# Fitting an Antibody to a Cyanovirin-N Domain

How can one antibody cover exposed hydrophobic side chains while satisfying the charges and backbone polar groups beside them? This is the problem posed by a patch of strands and loops on a Cyanovirin-N domain-containing protein from Sordariomycetes.

Target sequence: MHFTTTLASLVLLGSSTISGVEAKCFTSGITWPGGLHVFVAEVERECRCGAFAGTFRPGEVKYKCIQYGSGTKMEYSITNKNTRDSFDLQDEHCIGGLSDEIRGCSRGGSSEKSGWVFTSDPNEGRC

Starting antibody Fv: VH: QVQLQESGPGLVKPSETLSLTCTVSGFDLSLFAMHWVRQAPGKGLEWLGVIDSDGDRYYNTPFTSRLTISVDTSKNQFSLKLSSVTAADTAVYYCARQASRNFEHWGQGTLVTVSS VL: EIVLTQSPDFQSVTPKEKVTITCRASQSVNFYLHWYQQKPDQSPKLLIKHILILESGIPSRFSGSGSGTDFTLTINSLEAEDAATYYCQQSESPPWTFGQGTKLEIK

Predicted complex (target, then binder):
Amino acid sequence: MHFTTTLASLVLLGSSTISGVEAKCFTSGITWPGGLHVFVAEVERECRCGAFAGTFRPGEVKYKCIQYGSGTKMEYSITNKNTRDSFDLQDEHCIGGLSDEIRGCSRGGSSEKSGWVFTSDPNEGRC
Amino acid sequence: QVQLQESGPGLVKPSETLSLTCTVSGFDLSLFAMHWVRQAPGKGLEWLGVIDSDGDRYYNTPFTSRLTISVDTSKNQFSLKLSSVTAADTAVYYCARQASRNFEHWGQGTLVTVSS
Amino acid sequence: EIVLTQSPDFQSVTPKEKVTITCRASQSVNFYLHWYQQKPDQSPKLLIKHILILESGIPSRFSGSGSGTDFTLTINSLEAEDAATYYCQQSESPPWTFGQGTKLEIK
């Protein structure tokens, strides 16, 4: 019951239509299982010293799949949209980009911000 | 296991309405966007439209006046109605479940022939 | 509408050879480009999602690459069972669209 109420409140917050900017939430799939802080923490680790650390080559997509129990996986990706230049993504921008999709989109989402695409997505299955 | 199965009449007369049902099992239909895709004999795949988990619909432009997609979660079914059919609507019709933005599960397909 | 153009339309290939199939989008699809395999009289099967991620159970001889508007499906050592039609599909913006398909036959 509490989770249902929280999801309803999150959905209202997930109607994240902000003046002239719209988060691209997925409208299909499972919801984040449990407390969102767990998924934000794992994104923070991957940004600081994991799969998303370091340089992104032109057009590069970095991807990380993290298992949650036996039947749920969390799929994270970041794309450098610049097709000419490599960039380092600052940790705070990496964390903010992925965690905004977690907090703002109950079924995950994908948004473009300042030449980067951030995707955070809970799915059925195993990595 | 996720299963999708299309059903409906295999033969429809021109000018009538084609009606198909996709029956699903192994997942909660209310959580997933569901799509219809068709393939004319010997041709490529053509996306028809979607009903998302909130009940919002989007139809491919050529079909906006003829296509209705609906869902009945209590029966684990979603359906397609295509009105005023012609021979050009002869195709195999697939239902597909949307993962985040791709089709990870497809039905077997059902052939619908539009003929007098 | 985003048009996807595949090349070639048809290819006849000797087993064990490397095969490449290209997909060009009329405008950027970011990373929302996916590949499907369809064998005769079967439903399409998802091979690769988000340009480069193999779906579970797909053999490692399949790989994807590309960015923005230009994408490639590669089969590194063709097996006889790979004879099929291959489709790219974009889901950046509705209407979602498929390439026209590439039919792959074994010599």
């Amino acid at each position: 019951m509490h989770f249902t109420t929280t999801l309803a409140s999150l959905v209202l917050l997930g109607s994240s239509t902000i003046s002239g900017v719209e988060a691209k939430c997925f409208t299909s799939g499972i919801t984040w299982p449990g407390g969102l802080h767990v998924f934000v923490a794992e994104v923070e680790r991957e940004c600081r010293c994991g799969a998303f650390a370091g340089t992104f080559r032109p057009g590069e997509v970095k991807y990380k799949c993290i298992q949650y129990g036996s039947g749920t996986k969390m799929e994270y990706s970041i794309t450098n949209k610049n097709t000419r230049d490599s960039f380092d993504l600052q940790d705070e921008h990496c964390i903010g980009g992925l965690s905004d999709e977690i907090r703002g989109c109950s079924r995950g989402g994908s948004s473009e911000k300042s030449g980067w695409v951030f995707t955070s997505d809970p799915n059925e299955g195993r990595c | 296991q996720v299963q999708l199965q299309e059903s409906g009449p295999g033969l429809v007369k021109p000018s009538e309405t084609l009606s198909l049902t996709c029956t699903v099992s192994g997942f909660d239909l209310s959580l997933f966007a569901m799509h219809w895709v068709r393939q004319a004999p010997g041709k490529g795949l053509e996306w028809l439209g979607v009903i998302d988990s909130d009940g919002d619909r989007y139809y491919n432009t050529p079909f906006t006046s003829r296509l209705t997609i609906s869902v009945d979660t209590s029966k684990n079914q979603f359906s397609l109605k295509l009105s005023s059919v012609t021979a050009a609507d002869t195709a195999v019709y697939y239902c597909a479940r949307q993962a985040s933005r791709n089709f990870e599960h497809w039905g077997q397909g059902t052939l619908v022939t539009v003929s007098s | 509408e985003i048009v996807l153009t595949q090349s070639p339309d048809f290819q006849s290939v000797t087993p064990k050879e490397k095969v490449t199939i290209t997909c060009r989008a009329s405008q950027s699809v970011n990373f929302y480009l996916h590949w499907y395999q369809q064998k005769p009289d079967q439903s399409p099967k998802l091979l690769i999602k988000h340009i480069l991620i193999l779906e579970s159970g797909i053999p490692s001889r399949f790989s994807g690459s590309g960015s923005g508007t230009d994408f490639t499906l590669t089969i590194n050592s063709l097996e006889a069972e790979d004879a099929a039609t291959y489709y790219c599909q974009q889901s950046e913006s509705p209407p979602w669209t498929f390439g026209q398909g590439t039919k792959l036959e074994i010599k």

Residues are numbered sequentially along each chain, and the antibody's are labelled heavy or light. Each step mutates the template, meaning the best design so far. All structures and changes in binding are computed predictions, unconfirmed by measurement.

## Step 1: Heavy S100Y

Heavy S100Y is predicted to weaken binding to the target greatly. The serine, in CDR-H3, rests against target Phe26 and hydrogen-bonds to target Asp121. The tyrosine variant cannot be placed reliably, so its contacts are unknown, but a large ring plausibly does not fit here. The template is unchanged.

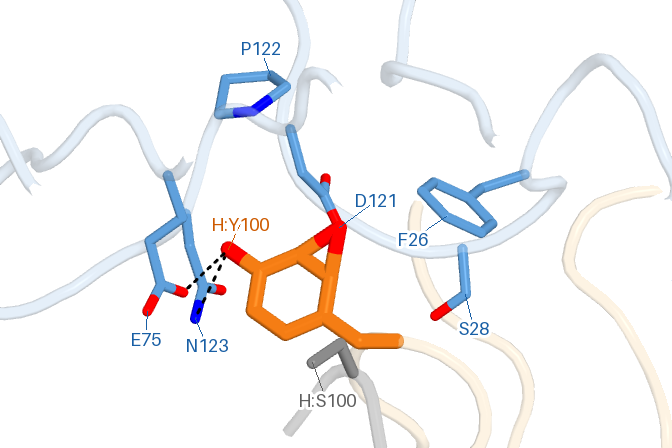
Heavy S100Y, with the old side chain gray, the new one orange, and target residues including Phe26, Asp121 and Asn123 blue. In every panel, a dashed line is a polar contact in that particular model; only those that persist from model to model count as bonds in the text.

## Step 2: Heavy L31F and F32Y, light F31V and Y32W

Where these four mutations are made, predicted affinity climbs. In CDR-H1, both heavy residues keep their contacts with target Gly29. Heavy Phe31 adds a backbone hydrogen bond to target Arg107, and heavy Tyr32 hydrogen-bonds to target Glu124.

In CDR-L1, light Val31 still meets target Val117. Light Trp32 trades a hydrogen bond to target Ser110 for packing against both Ser110 and Phe26, a role suited to its broad ring. The pose shifts, and no single mutation can take the credit. All four enter the template.

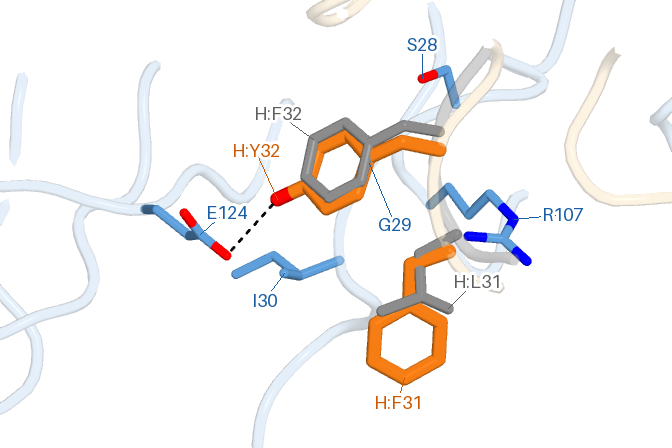
Heavy L31F and F32Y with target Gly29, Arg107 and Glu124.

## Step 3: Heavy F31D

If heavy F31D is made, binding is expected to be better. With a shift in pose, aspartate preserves the backbone hydrogen bonds to target Gly29 and Arg107, and now also lies against that arginine and forms a salt bridge with it. This charge pairing, unavailable to leucine or phenylalanine, probably explains the gain. The mutation is kept.

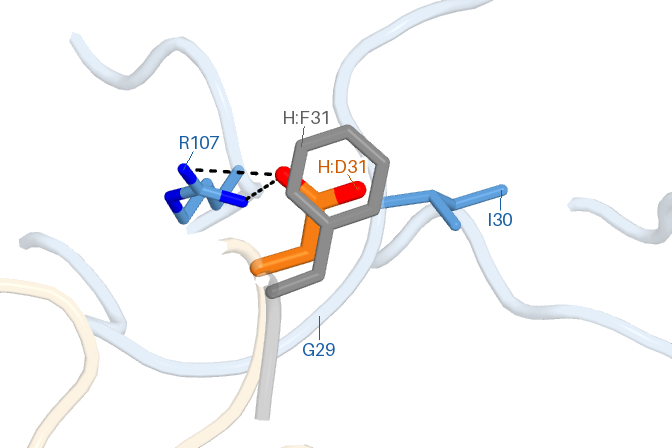
Heavy F31D with target Gly29, Ile30 and Arg107.

## Step 4: Light E92L

For light E92L, the predicted direction of binding is steeply downward. Neither glutamate nor leucine at this CDR-L3 position holds a lasting contact with the target, yet the antibody adopts a different pose. Direct contacts do not explain the loss. The template retains light Glu92.

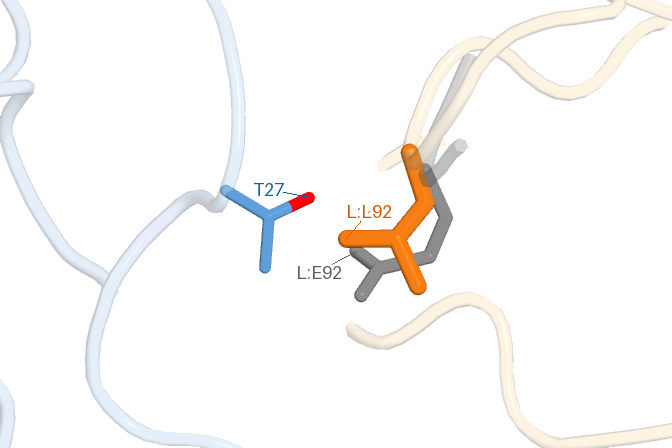
Light E92L with target Thr27, the old binder superimposed on the new pose.

## Step 5: Light I53Y

It would seem that light I53Y leaves predicted affinity much lower. Both side chains at this CDR-L2 position press against target Tyr63, but the pose shifts. The longer, rigid tyrosine may be unable to lie on this strand without displacing the antibody. Isoleucine stays.

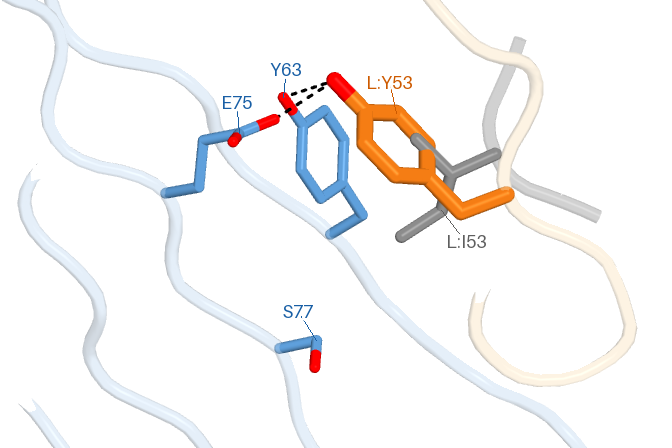
Light I53Y with target Tyr63, Glu75 and Ser77.

## Step 6: Heavy S53D, Q98H and R101V, light E92Q

Together, these mutations greatly weaken modelled binding. In CDR-H2, heavy Asp53 exchanges serine's hydrogen bond to the backbone of target Thr27 for a salt bridge with target Arg107. In CDR-H3, heavy His98 and Val101 maintain the contacts with target Ser28 and Phe26, respectively. Light Gln92 grazes target Leu7, Ala8 and Lys24 in the shifted pose.

The damage cannot be traced to one mutation, but a new salt bridge evidently guarantees nothing. All four are discarded.

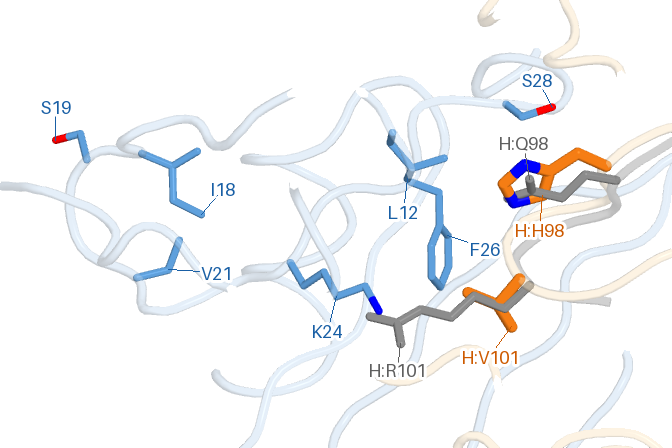
Heavy Q98H and R101V with target residues including Lys24, Phe26 and Ser28.

## Step 7: Heavy Q98E

Where heavy Q98E is made, computed affinity climbs. Like glutamine, glutamate sits against target Ser28 and hydrogen-bonds to it through the backbone. The mutation adds a negative charge with little change in shape, so the benefit may be electrostatic, although the contacts reveal no cause. Heavy Glu98 joins the template.

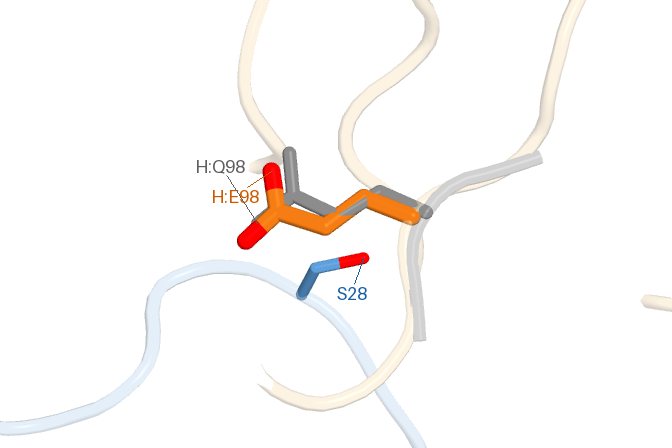
Heavy Q98E with target Ser28.

## Step 8: Heavy S100V, light V31Y

If heavy S100V and light V31Y are made, binding is expected to be far poorer. Heavy Val100 touches target Phe26 and Asp121 but lacks the hydroxyl to hydrogen-bond with the aspartate, and heavy Arg101 loses its packing against Phe26. Light Tyr31 keeps target Val117, gives up target Thr79 and gains a hydrogen bond to target Thr119.

Placing a nonpolar group against a carboxylate is a plausible cost, though either mutation could be responsible. Neither is kept.

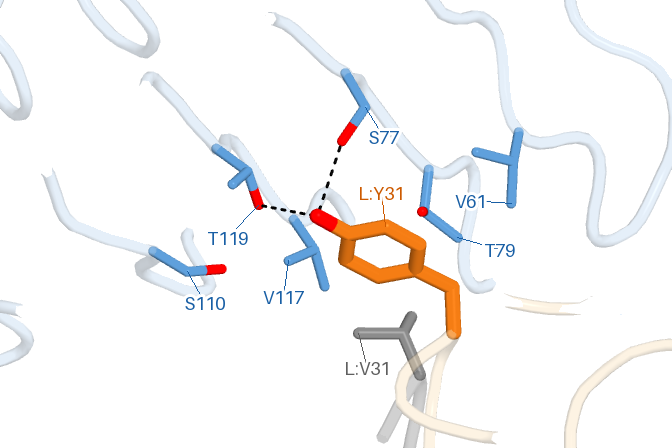
Light V31Y with target residues including Thr79, Val117 and Thr119.

## Step 9: Heavy S100N

For heavy S100N, predicted binding moves downward. Asparagine retains both the contact with target Phe26 and a hydrogen bond to target Asp121, but it also presses on that aspartate, and the pose shifts. Tyrosine, valine and asparagine are all larger than serine, which suggests that space here is tight. Serine stays.

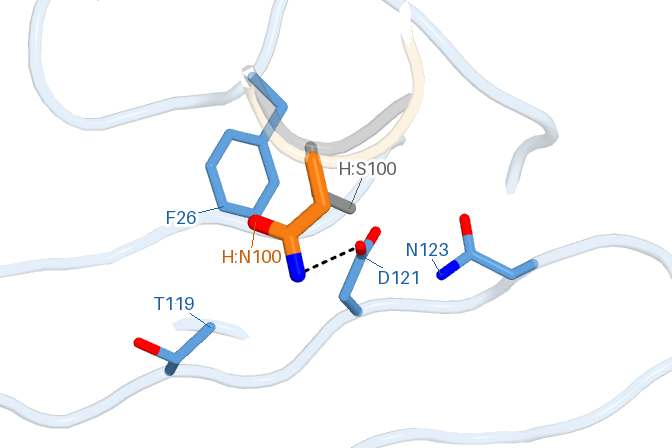
Heavy S100N with target Phe26, Thr119, Asp121 and Asn123.

## Step 10: Heavy A33T and R101W

Heavy A33T with R101W appears to leave modelled affinity lower. Heavy Thr33 keeps the backbone hydrogen bond to target Ser28, and heavy Trp101 still lies against target Phe26. As the pose shifts, however, packing disappears between heavy Glu98 and target Ser28, and between light Asn30 and target Lys81. Added bulk at either position may loosen contacts elsewhere. The template stands.

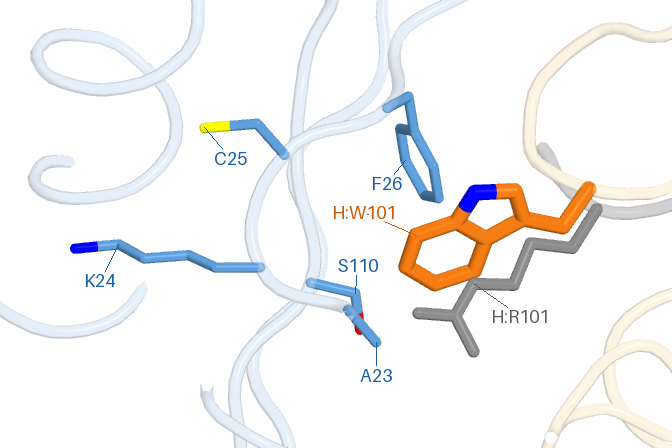
Heavy R101W with target residues including Lys24, Phe26 and Ser110.

## Step 11: Heavy F27T and D31E

Heavy F27T with D31E is predicted to weaken binding. Heavy Glu31 preserves the backbone hydrogen bonds but loses the packing and salt bridge with target Arg107, perhaps because its extra methylene misplaces the carboxylate. Heavy F27T, also in CDR-H1, removes a glancing contact with target Glu124 and may contribute as well. Both are dropped.

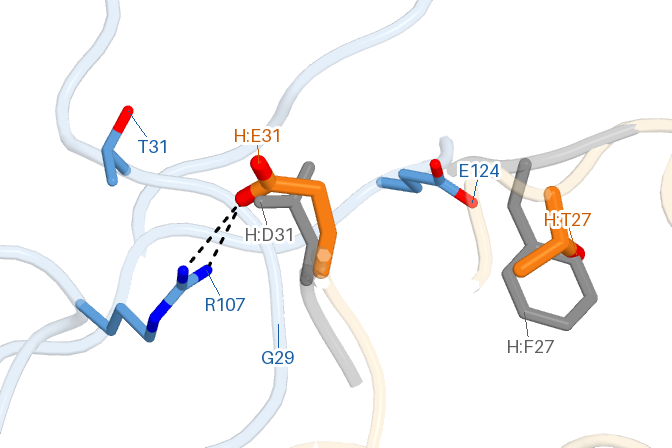
Heavy D31E and F27T with target Gly29, Arg107 and Glu124.

## Step 12: Heavy N102T, light N30S

Where heavy N102T and light N30S are made, predicted affinity rises. In the template, light Asn30 leans on target Lys81 and hydrogen-bonds to target Glu112, whereas serine only brushes target Lys81 and Val117. Heavy position 102 has no persistent target contact before or after.

The pose shifts, and heavy Ser100 gains a hydrogen bond to target Asn123. The benefit may therefore be indirect, arising from a better seating of CDR-H3. Both mutations are carried forward.

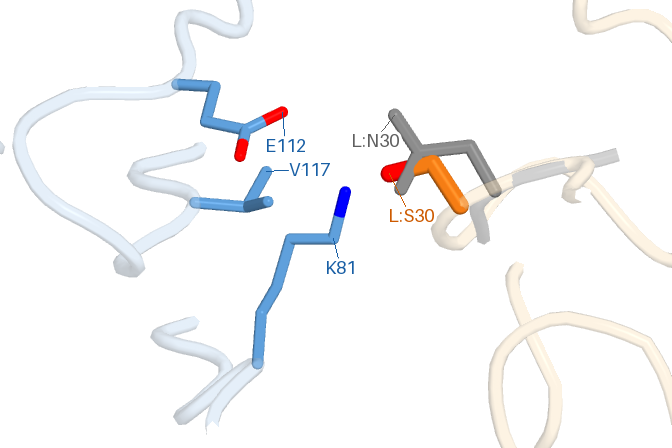
Light N30S with target Lys81, Glu112 and Val117.

## Step 13: Heavy Y32F, light E55Q

If heavy Y32F and light E55Q are made, binding is expected to be better. The restored heavy Phe32 still covers target Gly29 but cannot hydrogen-bond to target Glu124, so that bond seems dispensable.

Light position 55, in CDR-L2, holds no stable target contact as either residue. In the shifted pose, however, light Lys49 is no longer close to target Lys73. Relief of this repulsion may help, though the two mutations are not tested separately. Both enter the template.

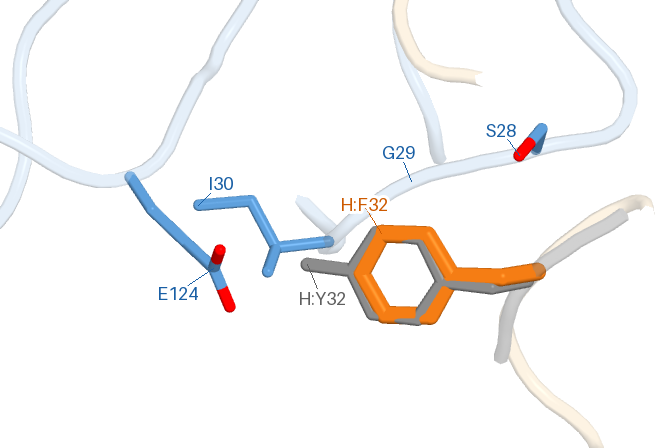
Heavy Y32F with target Ser28, Gly29 and Glu124.

## Step 14: Heavy A33L and D54T

For heavy A33L with D54T, the computed direction of binding is downward. Heavy Leu33 keeps its backbone hydrogen bond and adds packing against target Leu10 and Ser28, while heavy position 54 loses a faint contact with target Thr27. In the shifted pose, light Pro94 meets target Val11 and Leu12, and heavy Ser100 bonds backbone to backbone with target Ser28.

Heavy Ser53, however, loses its hydrogen bonding to the backbone of target Thr27, which may outweigh these additions. Neither mutation is kept.

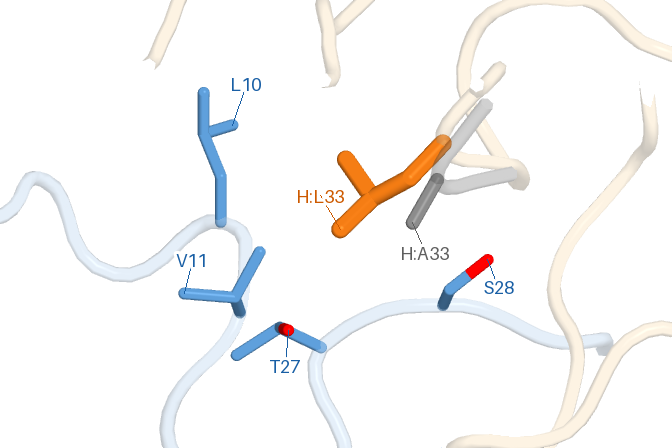
Heavy A33L with target Leu10, Val11, Thr27 and Ser28.

## What the target asks of a binder

The best design is the template left by step 13: VH: QVQLQESGPGLVKPSETLSLTCTVSGFDLSDFAMHWVRQAPGKGLEWLGVIDSDGDRYYNTPFTSRLTISVDTSKNQFSLKLSSVTAADTAVYYCAREASRTFEHWGQGTLVTVSS VL: EIVLTQSPDFQSVTPKEKVTITCRASQSVSVWLHWYQQKPDQSPKLLIKHILILQSGIPSRFSGSGSGTDFTLTINSLEAEDAATYYCQQSESPPWTFGQGTKLEIK

It carries heavy L31D, Q98E and N102T with light N30S, F31V, Y32W and E55Q. It is predicted to bind far better than the starting antibody, and its interface is modelled with confidence.

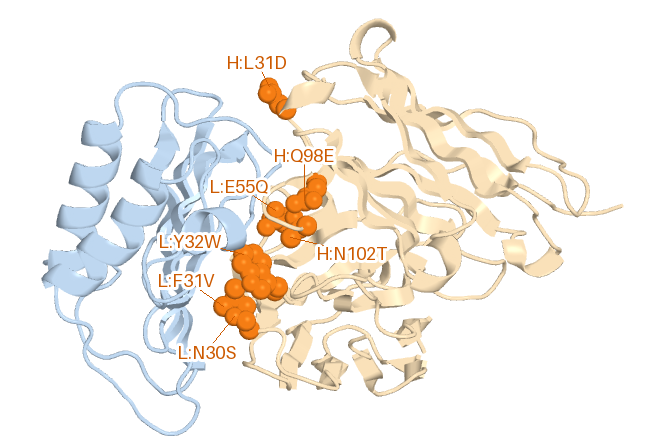
The final complex, with the target pale blue, the binder pale orange and side chains that differ from the start as orange spheres.

In the heavy chain, the predictions favor aspartate at 31, paired with target Arg107, and a small serine at 100, against target Phe26, Asp121 and Asn123. Heavy Ser53 holds the backbone of target Thr27, heavy Ala33 and Glu98 engage target Ser28, and an aromatic ring at heavy 32 covers target Gly29. Heavy Arg97 supplies a salt bridge to target Glu124.

In the light chain, they favor compact aliphatic residues on the target's strands: light Val31 on Thr79 and Val117, light Leu52 on Val61, and light Ile53 on Tyr63. Light Trp32 covers target Phe26 and Ser110, and light Lys49 pairs with target Glu75. Light Glu92 is best retained despite lacking a direct partner.

Single mutations support the choices at heavy 31, 98 and 100 and light 53 and 92; the rest depend on grouped mutations or modelled contacts. The predictions discourage added bulk at heavy 100 and light 53 and, less certainly, a larger residue at heavy 33 or any change that sacrifices hydrogen bonding to target Thr27.